# Side-chain changes in a minibinder against a Pseudomonas putative quinol monooxygenase

The target was a putative quinol monooxygenase from Pseudomonas.

Target sequence: MNSTHLTVIRAQSDCAERLGVRLHDLLAPARAQAGCLGFEIRQAADDPMAWWLSGTWGSPGAMQQYFAAPWLQRVLDQALAEGLIGSLACPEQAA

Starting binder sequence: MSERRRYRRLFIDFSGDYVIAEFETEDGRTVRAVAPNQAAAYEALAEALEADGLPASLSEILRFFYQ

Predicted complex (target, then binder):
């Protein structure tokens, strides 16, 4: 069964573009990771400060390996350290 | 063994003077941590959620949420 995640990351004031550049560093490594069936980054149409990150993985284990990846930790930690992230949300998952 | 979902919603706010983190558990209970910085917020959240380790980063919080 596929495992999916959705993360909405909203930029700090005047940081939407810089945040987007940092988050797009995730595309190549995520899509190349074993078990990745899809990985997308999209700026919200009604809120340019918000970036939607979603991934679909072939197993829960593959998704867990993605969240454990050092390159993911590095990108997120760097975006936080640069003051680019205002908030992060994982909205309610459907049953 | 199949994965067990324990959480339905996560929200972390870094925009104010304090870091605010909220988890909603699968039974509808909200666990909220408010701290002056990220490390303190993660520690408080991990304690309130009875996590086995102290998450050191945002990616570890996400891993915990999706376990």

All structures and binding outcomes described here were computed rather than measured.

## Ser59Ala

Ser59, in the binder's second helix, lay against target Leu72 and Gln73. Carrying Ser59Ala, the binder was predicted to be no different from the starting baseline, which was retained. Alanine kept both contacts, suggesting that the hydroxyl contributed little.

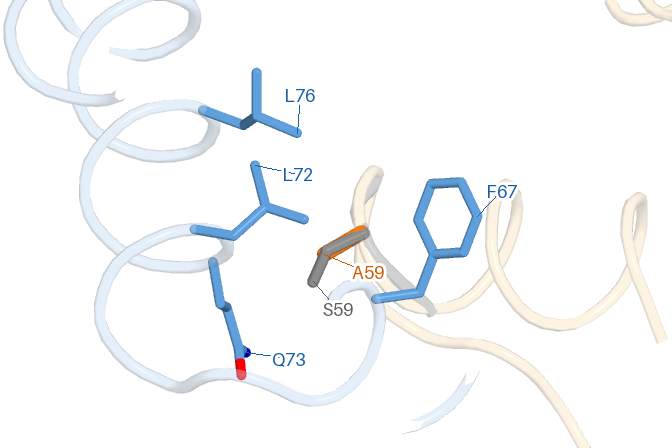
Ser59Ala near target Leu72 and Gln73, with the old side chain gray, the new one orange and target residues blue. Dashes in these pictures mark polar contacts in a single prediction; the text follows the consensus of the predictions, so the two can differ.

## Leu62Pro

Leu62, in the same helix, rested on target Phe67 and Leu88. Predicted binding after Leu62Pro was weaker, and the change was dropped. Proline touched target Phe67 and Cys90, but the binder shifted, losing the salt bridge from its Arg8 to target Glu92. Proline lacks a backbone NH and may have distorted the helix.

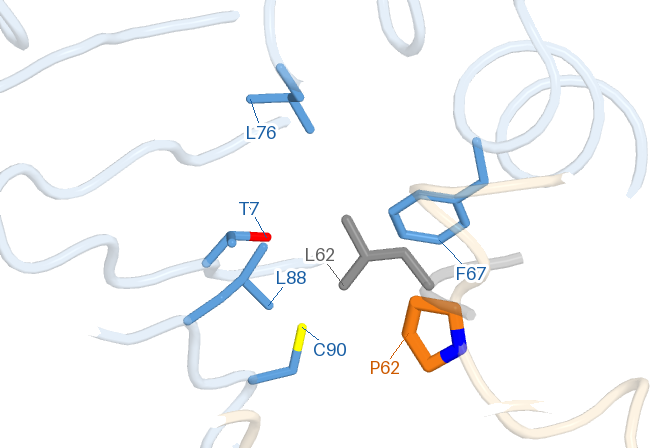
Leu62Pro with target Phe67, Leu88 and Cys90.

## Arg9Glu

Arg9, in the binder's first strand, only grazed target Cys90, Pro91 and Glu92. Arg9Glu gave a far worse predicted binder and was discarded. No reliable binding mode emerged. Repulsion from target Glu92 was possible, but the sparse original contacts did not explain so large a loss.

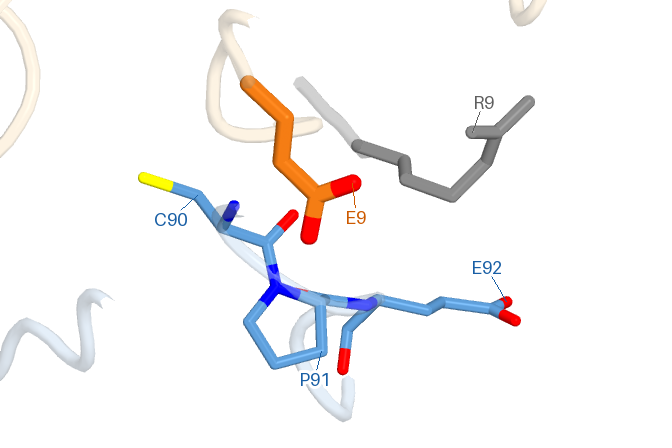
Arg9Glu laid onto the baseline pose, beside target Cys90, Pro91 and Glu92.

## Leu58Met + Phe65Met

In the binder's second helix, Leu58 contacted target Leu76, Leu80 and Leu88, while Phe65 contacted target Cys90. The Leu58Met + Phe65Met variant looked like a large step backward in the predictions and was not kept. It could not be placed reliably. Flexible methionines may have filled these hydrophobic sites poorly, although their separate effects were unknown.

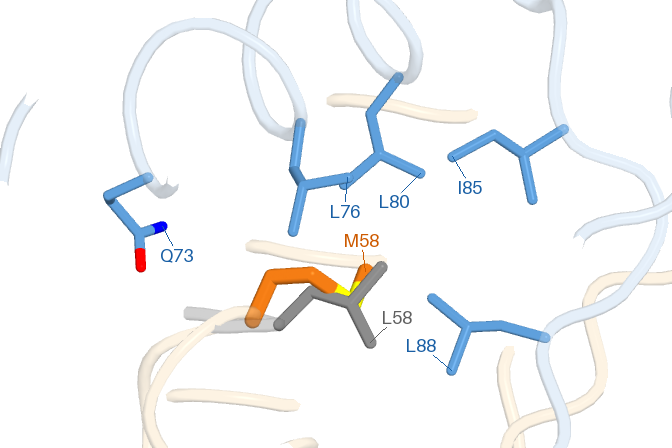
Leu58Met among target Leu76, Leu80 and Leu88.

## Ile12Ala + Phe65Leu

Binder Ile12, in the first strand, formed a backbone hydrogen bond with target Leu88, and binder Phe65 touched target Cys90. With Ile12Ala + Phe65Leu, the binder was probably far weaker, so the baseline stood. No dependable complex was obtained. Both changes removed hydrophobic bulk, perhaps loosening the fold or the interface, but neither was tested alone.

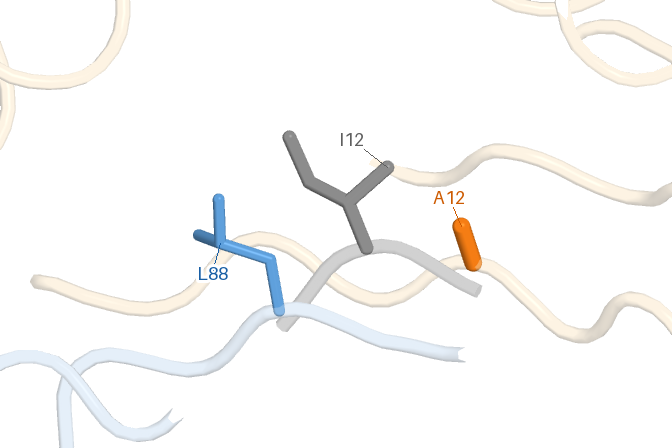
Ile12Ala beside target Leu88.

## Arg9Ile

Binder Arg9 lay at the fringe of target Cys90, Pro91 and Glu92. Computed binding after Arg9Ile was much weaker, and arginine stayed. Ile9 bonded through its backbone to target Leu88, while binder Leu10 lost its backbone bond to target Cys90, suggesting that the strand had slipped out of register. Because neutral and acidic replacements both fared badly, charge repulsion alone was insufficient; arginine may have helped set the strand's alignment.

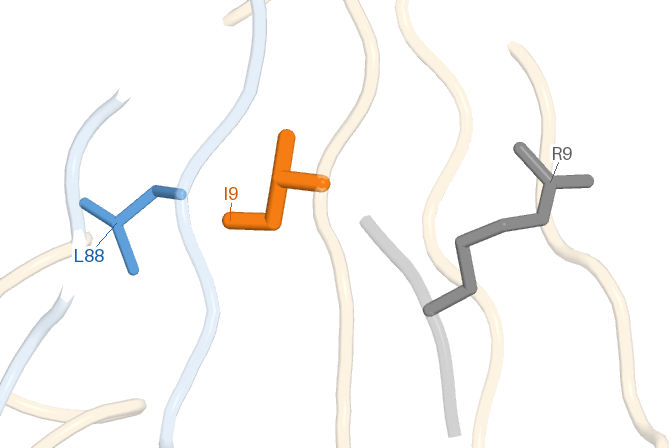
Arg9Ile near target Leu88, with the old binder laid onto the new pose.

## Phe14Tyr + Leu62Lys

Binder Phe14, in the loop after the first strand, contacted target Leu80, Ile85 and Gly86, and its backbone bonded to target Gln12 and Gly86. Binder Leu62 met target Phe67 and Leu88. Phe14Tyr + Leu62Lys yielded a much worse predicted binder and was rejected. Its position on the target was unresolved. Both changes brought polar groups to hydrophobic sites, and either could have been responsible.

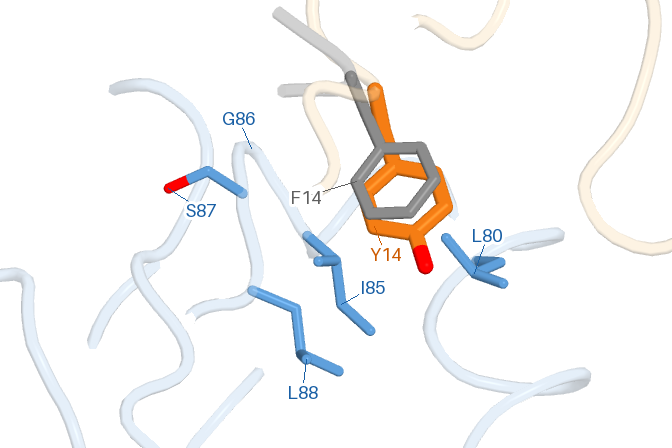
Phe14Tyr with target Leu80, Ile85 and Gly86.

## Tyr66Phe

Tyr66, near the binder's C-terminus, touched target His5, Met63, Phe67, Cys90 and Gln93. It also hydrogen-bonded to the backbone of target Leu6 and, through its own backbone, to target Gln64. The Tyr66Phe variant looked like an improvement in the predictions and became the baseline. Phenylalanine kept only the His5, Phe67 and Cys90 contacts. The tyrosine hydroxyl may have cost more to bury than its hydrogen bond repaid.

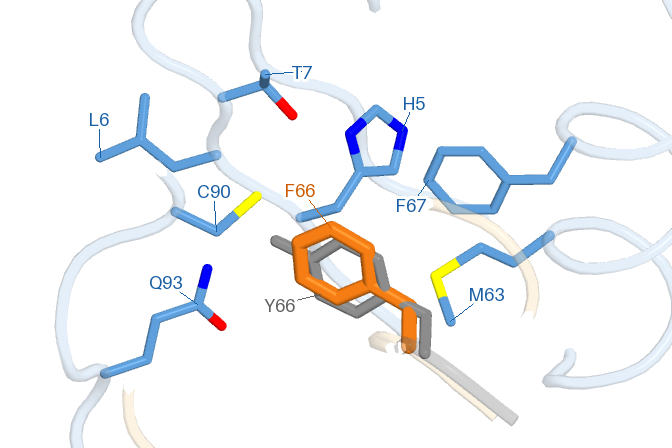
Tyr66Phe among target His5, Leu6, Met63, Phe67 and Cys90.

## Gln38Arg + Phe66Tyr

Gln38, in the binder's first helix, now only brushed target Leu80, while binder Phe66 contacted target His5, Phe67 and Cys90. Carrying Gln38Arg + Phe66Tyr, the binder was probably weaker than the baseline, which remained. Arg38 lay against target Leu80, and Tyr66 regained its hydrogen bonds and the target Met63 contact. The decline agreed with the earlier preference for phenylalanine, leaving arginine's effect uncertain.

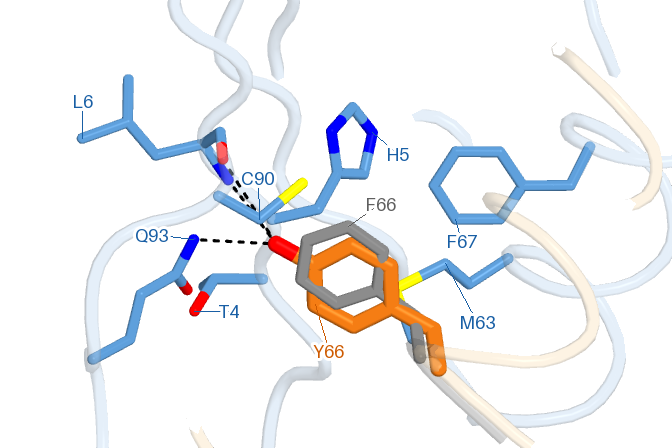
Phe66Tyr with target His5, Leu6, Met63, Phe67 and Cys90.

## Ser59Thr + Phe66Trp

Binder Ser59 touched target Leu72 and Gln73, and binder Phe66 touched target His5, Phe67 and Cys90. Modelled binding after Ser59Thr + Phe66Trp was weaker, and neither change was kept. Threonine preserved serine's contacts, and tryptophan additionally reached target Met63, Gln64 and Gln93. However, binder Leu10 and Ser57 parted from target Leu88 and Gln73, respectively. Extra bulk at either changed position may have disturbed the fit.

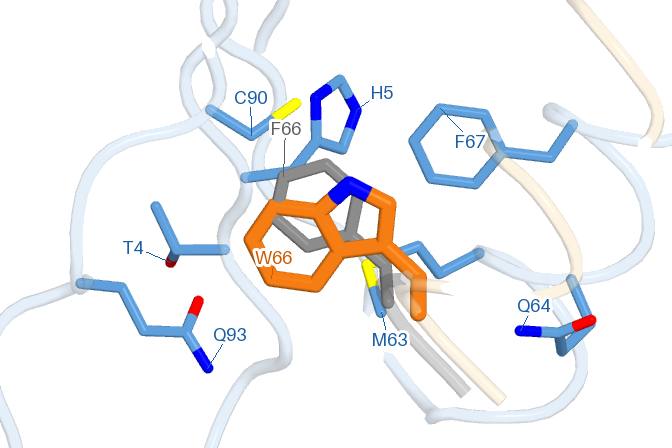
Phe66Trp among target His5, Met63, Phe67, Cys90 and Gln93.

## Phe11Leu

Phe11, in the binder's first strand, lay against target Ser87. Phe11Leu produced a far worse predicted binder and was discarded. Leucine only skimmed target Ser87, Leu88 and Ala89, while binder Arg8 and Ser15 lost packing against target Glu92 and Gly86, respectively. The broad ring probably helped seat the whole strand.

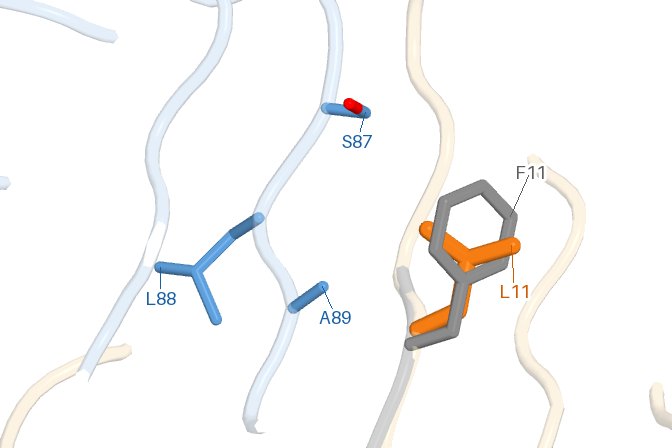
Phe11Leu beside target Ser87, Leu88 and Ala89.

## Ser15Thr + Ser59Ala

Binder Ser15, a loop residue, touched target Gly86 and shared a backbone hydrogen bond with it; binder Ser59 met target Leu72 and Gln73. Ser15Thr + Ser59Ala looked roughly neutral in the predictions, leaving the baseline unchanged. Alanine kept its contacts, and threonine still touched Gly86 without the hydrogen bond, which therefore seemed dispensable.

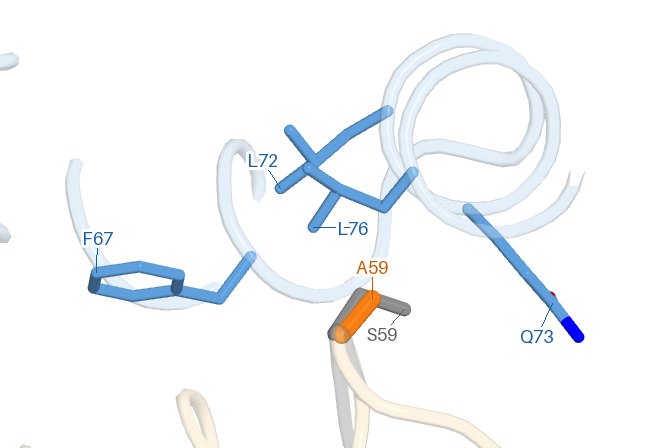
Ser59Ala with target Phe67, Leu72, Gln73 and Leu76.

## Phe23Leu + Ser59Ala

Phe23, in the binder's second strand, had no persistent target contact, whereas binder Ser59 touched target Leu72 and Gln73. Carrying Phe23Leu + Ser59Ala, the binder was predicted to be stronger and became the baseline. Leu23 stayed clear of the target, Ala59 kept both contacts, and binder Leu10 lost contact with target Leu88. These contacts did not explain the gain. Ser59Ala had appeared neutral before, hinting at an effect within the binder's fold, but Phe23Leu was never tested alone.

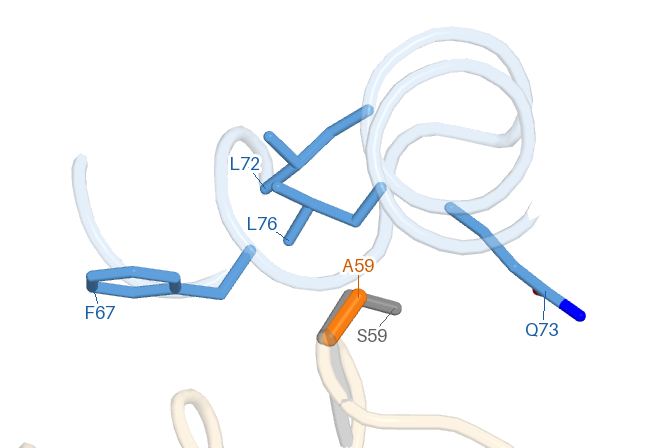
Ser59Ala beside target Leu72 and Gln73.

## Leu10Arg + Ala59Ser

Leu10, in the binder's first strand, rested on target Cys90 and paired with its backbone; binder Ala59 touched target Leu72 and Gln73. Predicted binding after Leu10Arg + Ala59Ser was far weaker, and both changes were dropped. No credible arrangement of the complex was found. Serine had been tolerated earlier, so a charge at hydrophobic position 10 was the likelier, though unisolated, cause.

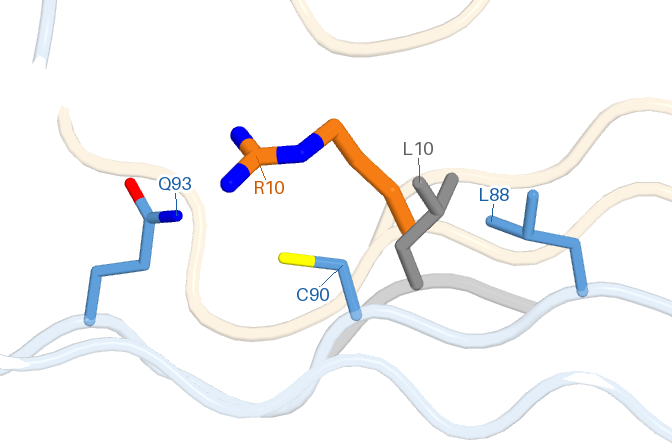
Leu10Arg near target Leu88, Cys90 and Gln93.

## Ser57Glu

Ser57, just before the binder's second helix, contacted target Gln73. Ser57Glu gave a much worse predicted binder and was not adopted. Glutamate made no lasting target contact, and the binder shifted, separating its Leu58 from target Leu80 and Leu88 and its Ala59 from target Leu72. Serine often caps helices, and the longer, charged side chain may have upset that geometry.

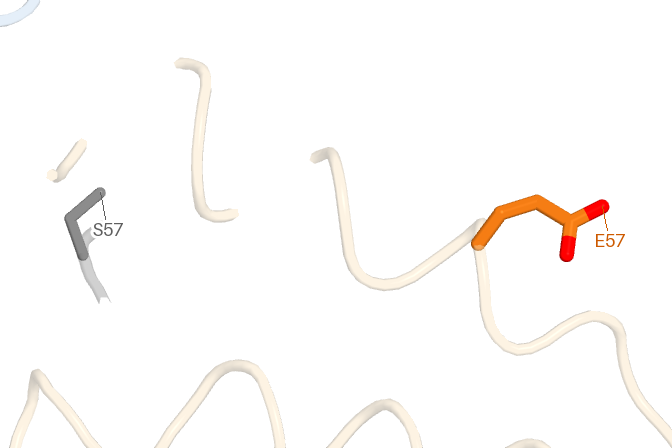
Ser57Glu with the old binder laid onto the new pose and no target residue close enough to draw.

## Arg6Lys + Thr25Ser

Neither Arg6, in the binder's N-terminal loop, nor Thr25, in its second strand, touched the target consistently. The Arg6Lys + Thr25Ser variant looked equivalent to the baseline in the predictions and was not carried forward. Neither replacement engaged the target, as might be expected of conservative changes outside the interface.

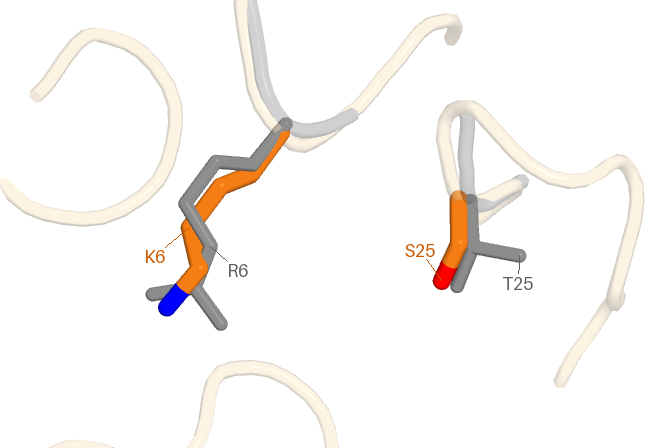
Arg6Lys + Thr25Ser, with no target residue near enough to be shown.

## Glu3Asp

Glu3, near the binder's N-terminus, had no stable target contact. Carrying Glu3Asp, the binder was probably no different from the baseline, which was retained. Aspartate preserved the charge and likewise formed no stable contact, so the shortening apparently mattered little.

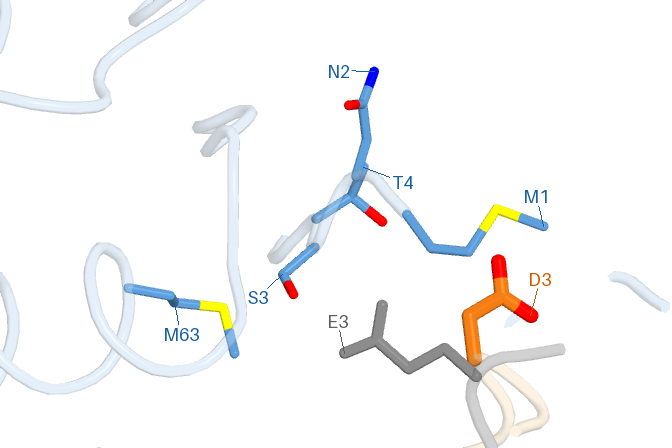
Glu3Asp near target Met1, Asn2, Ser3, Thr4 and Met63.

## Final design and target preferences

The best design carried Phe23Leu + Ser59Ala + Tyr66Phe. Its predicted binding was far better than that of the start, and its interface was modelled with confidence.

Final binder sequence: MSERRRYRRLFIDFSGDYVIAELETEDGRTVRAVAPNQAAAYEALAEALEADGLPASLAEILRFFFQ

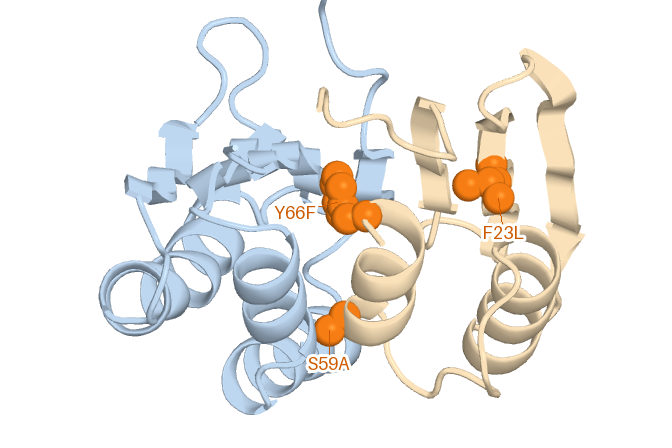
The final complex, with the target pale blue, the binder pale orange and side chains that differ from the start as orange spheres.

The predictions favored a binder strand and adjoining loop paired with the target's backbone, joining binder Arg8, Leu10, Ile12 and Phe14 to target Glu92, Cys90, Leu88 and Gly86, respectively. Along this binder segment, they supported a salt-bridging arginine at position 8, arginine at 9 and an aromatic ring at 11, despite the few contacts of the last two. Hydrophobic residues at 10, 12 and 14 were also favored, on evidence from paired changes.

The binder's second helix supplied the other half of the interface, with Leu58 and Leu62 covering target Leu80, Leu88 and Phe67, and Phe65 meeting target Cys90. The predictions favored serine at binder position 57, alanine or serine at 59, and phenylalanine at 66 against target His5, Phe67 and Cys90. Variants with helix proline, glutamate at 57, polar groups at hydrophobic sites or smaller residues at 11 or 65 all fared worse, and additional contacts alone did not ensure stronger predicted binding.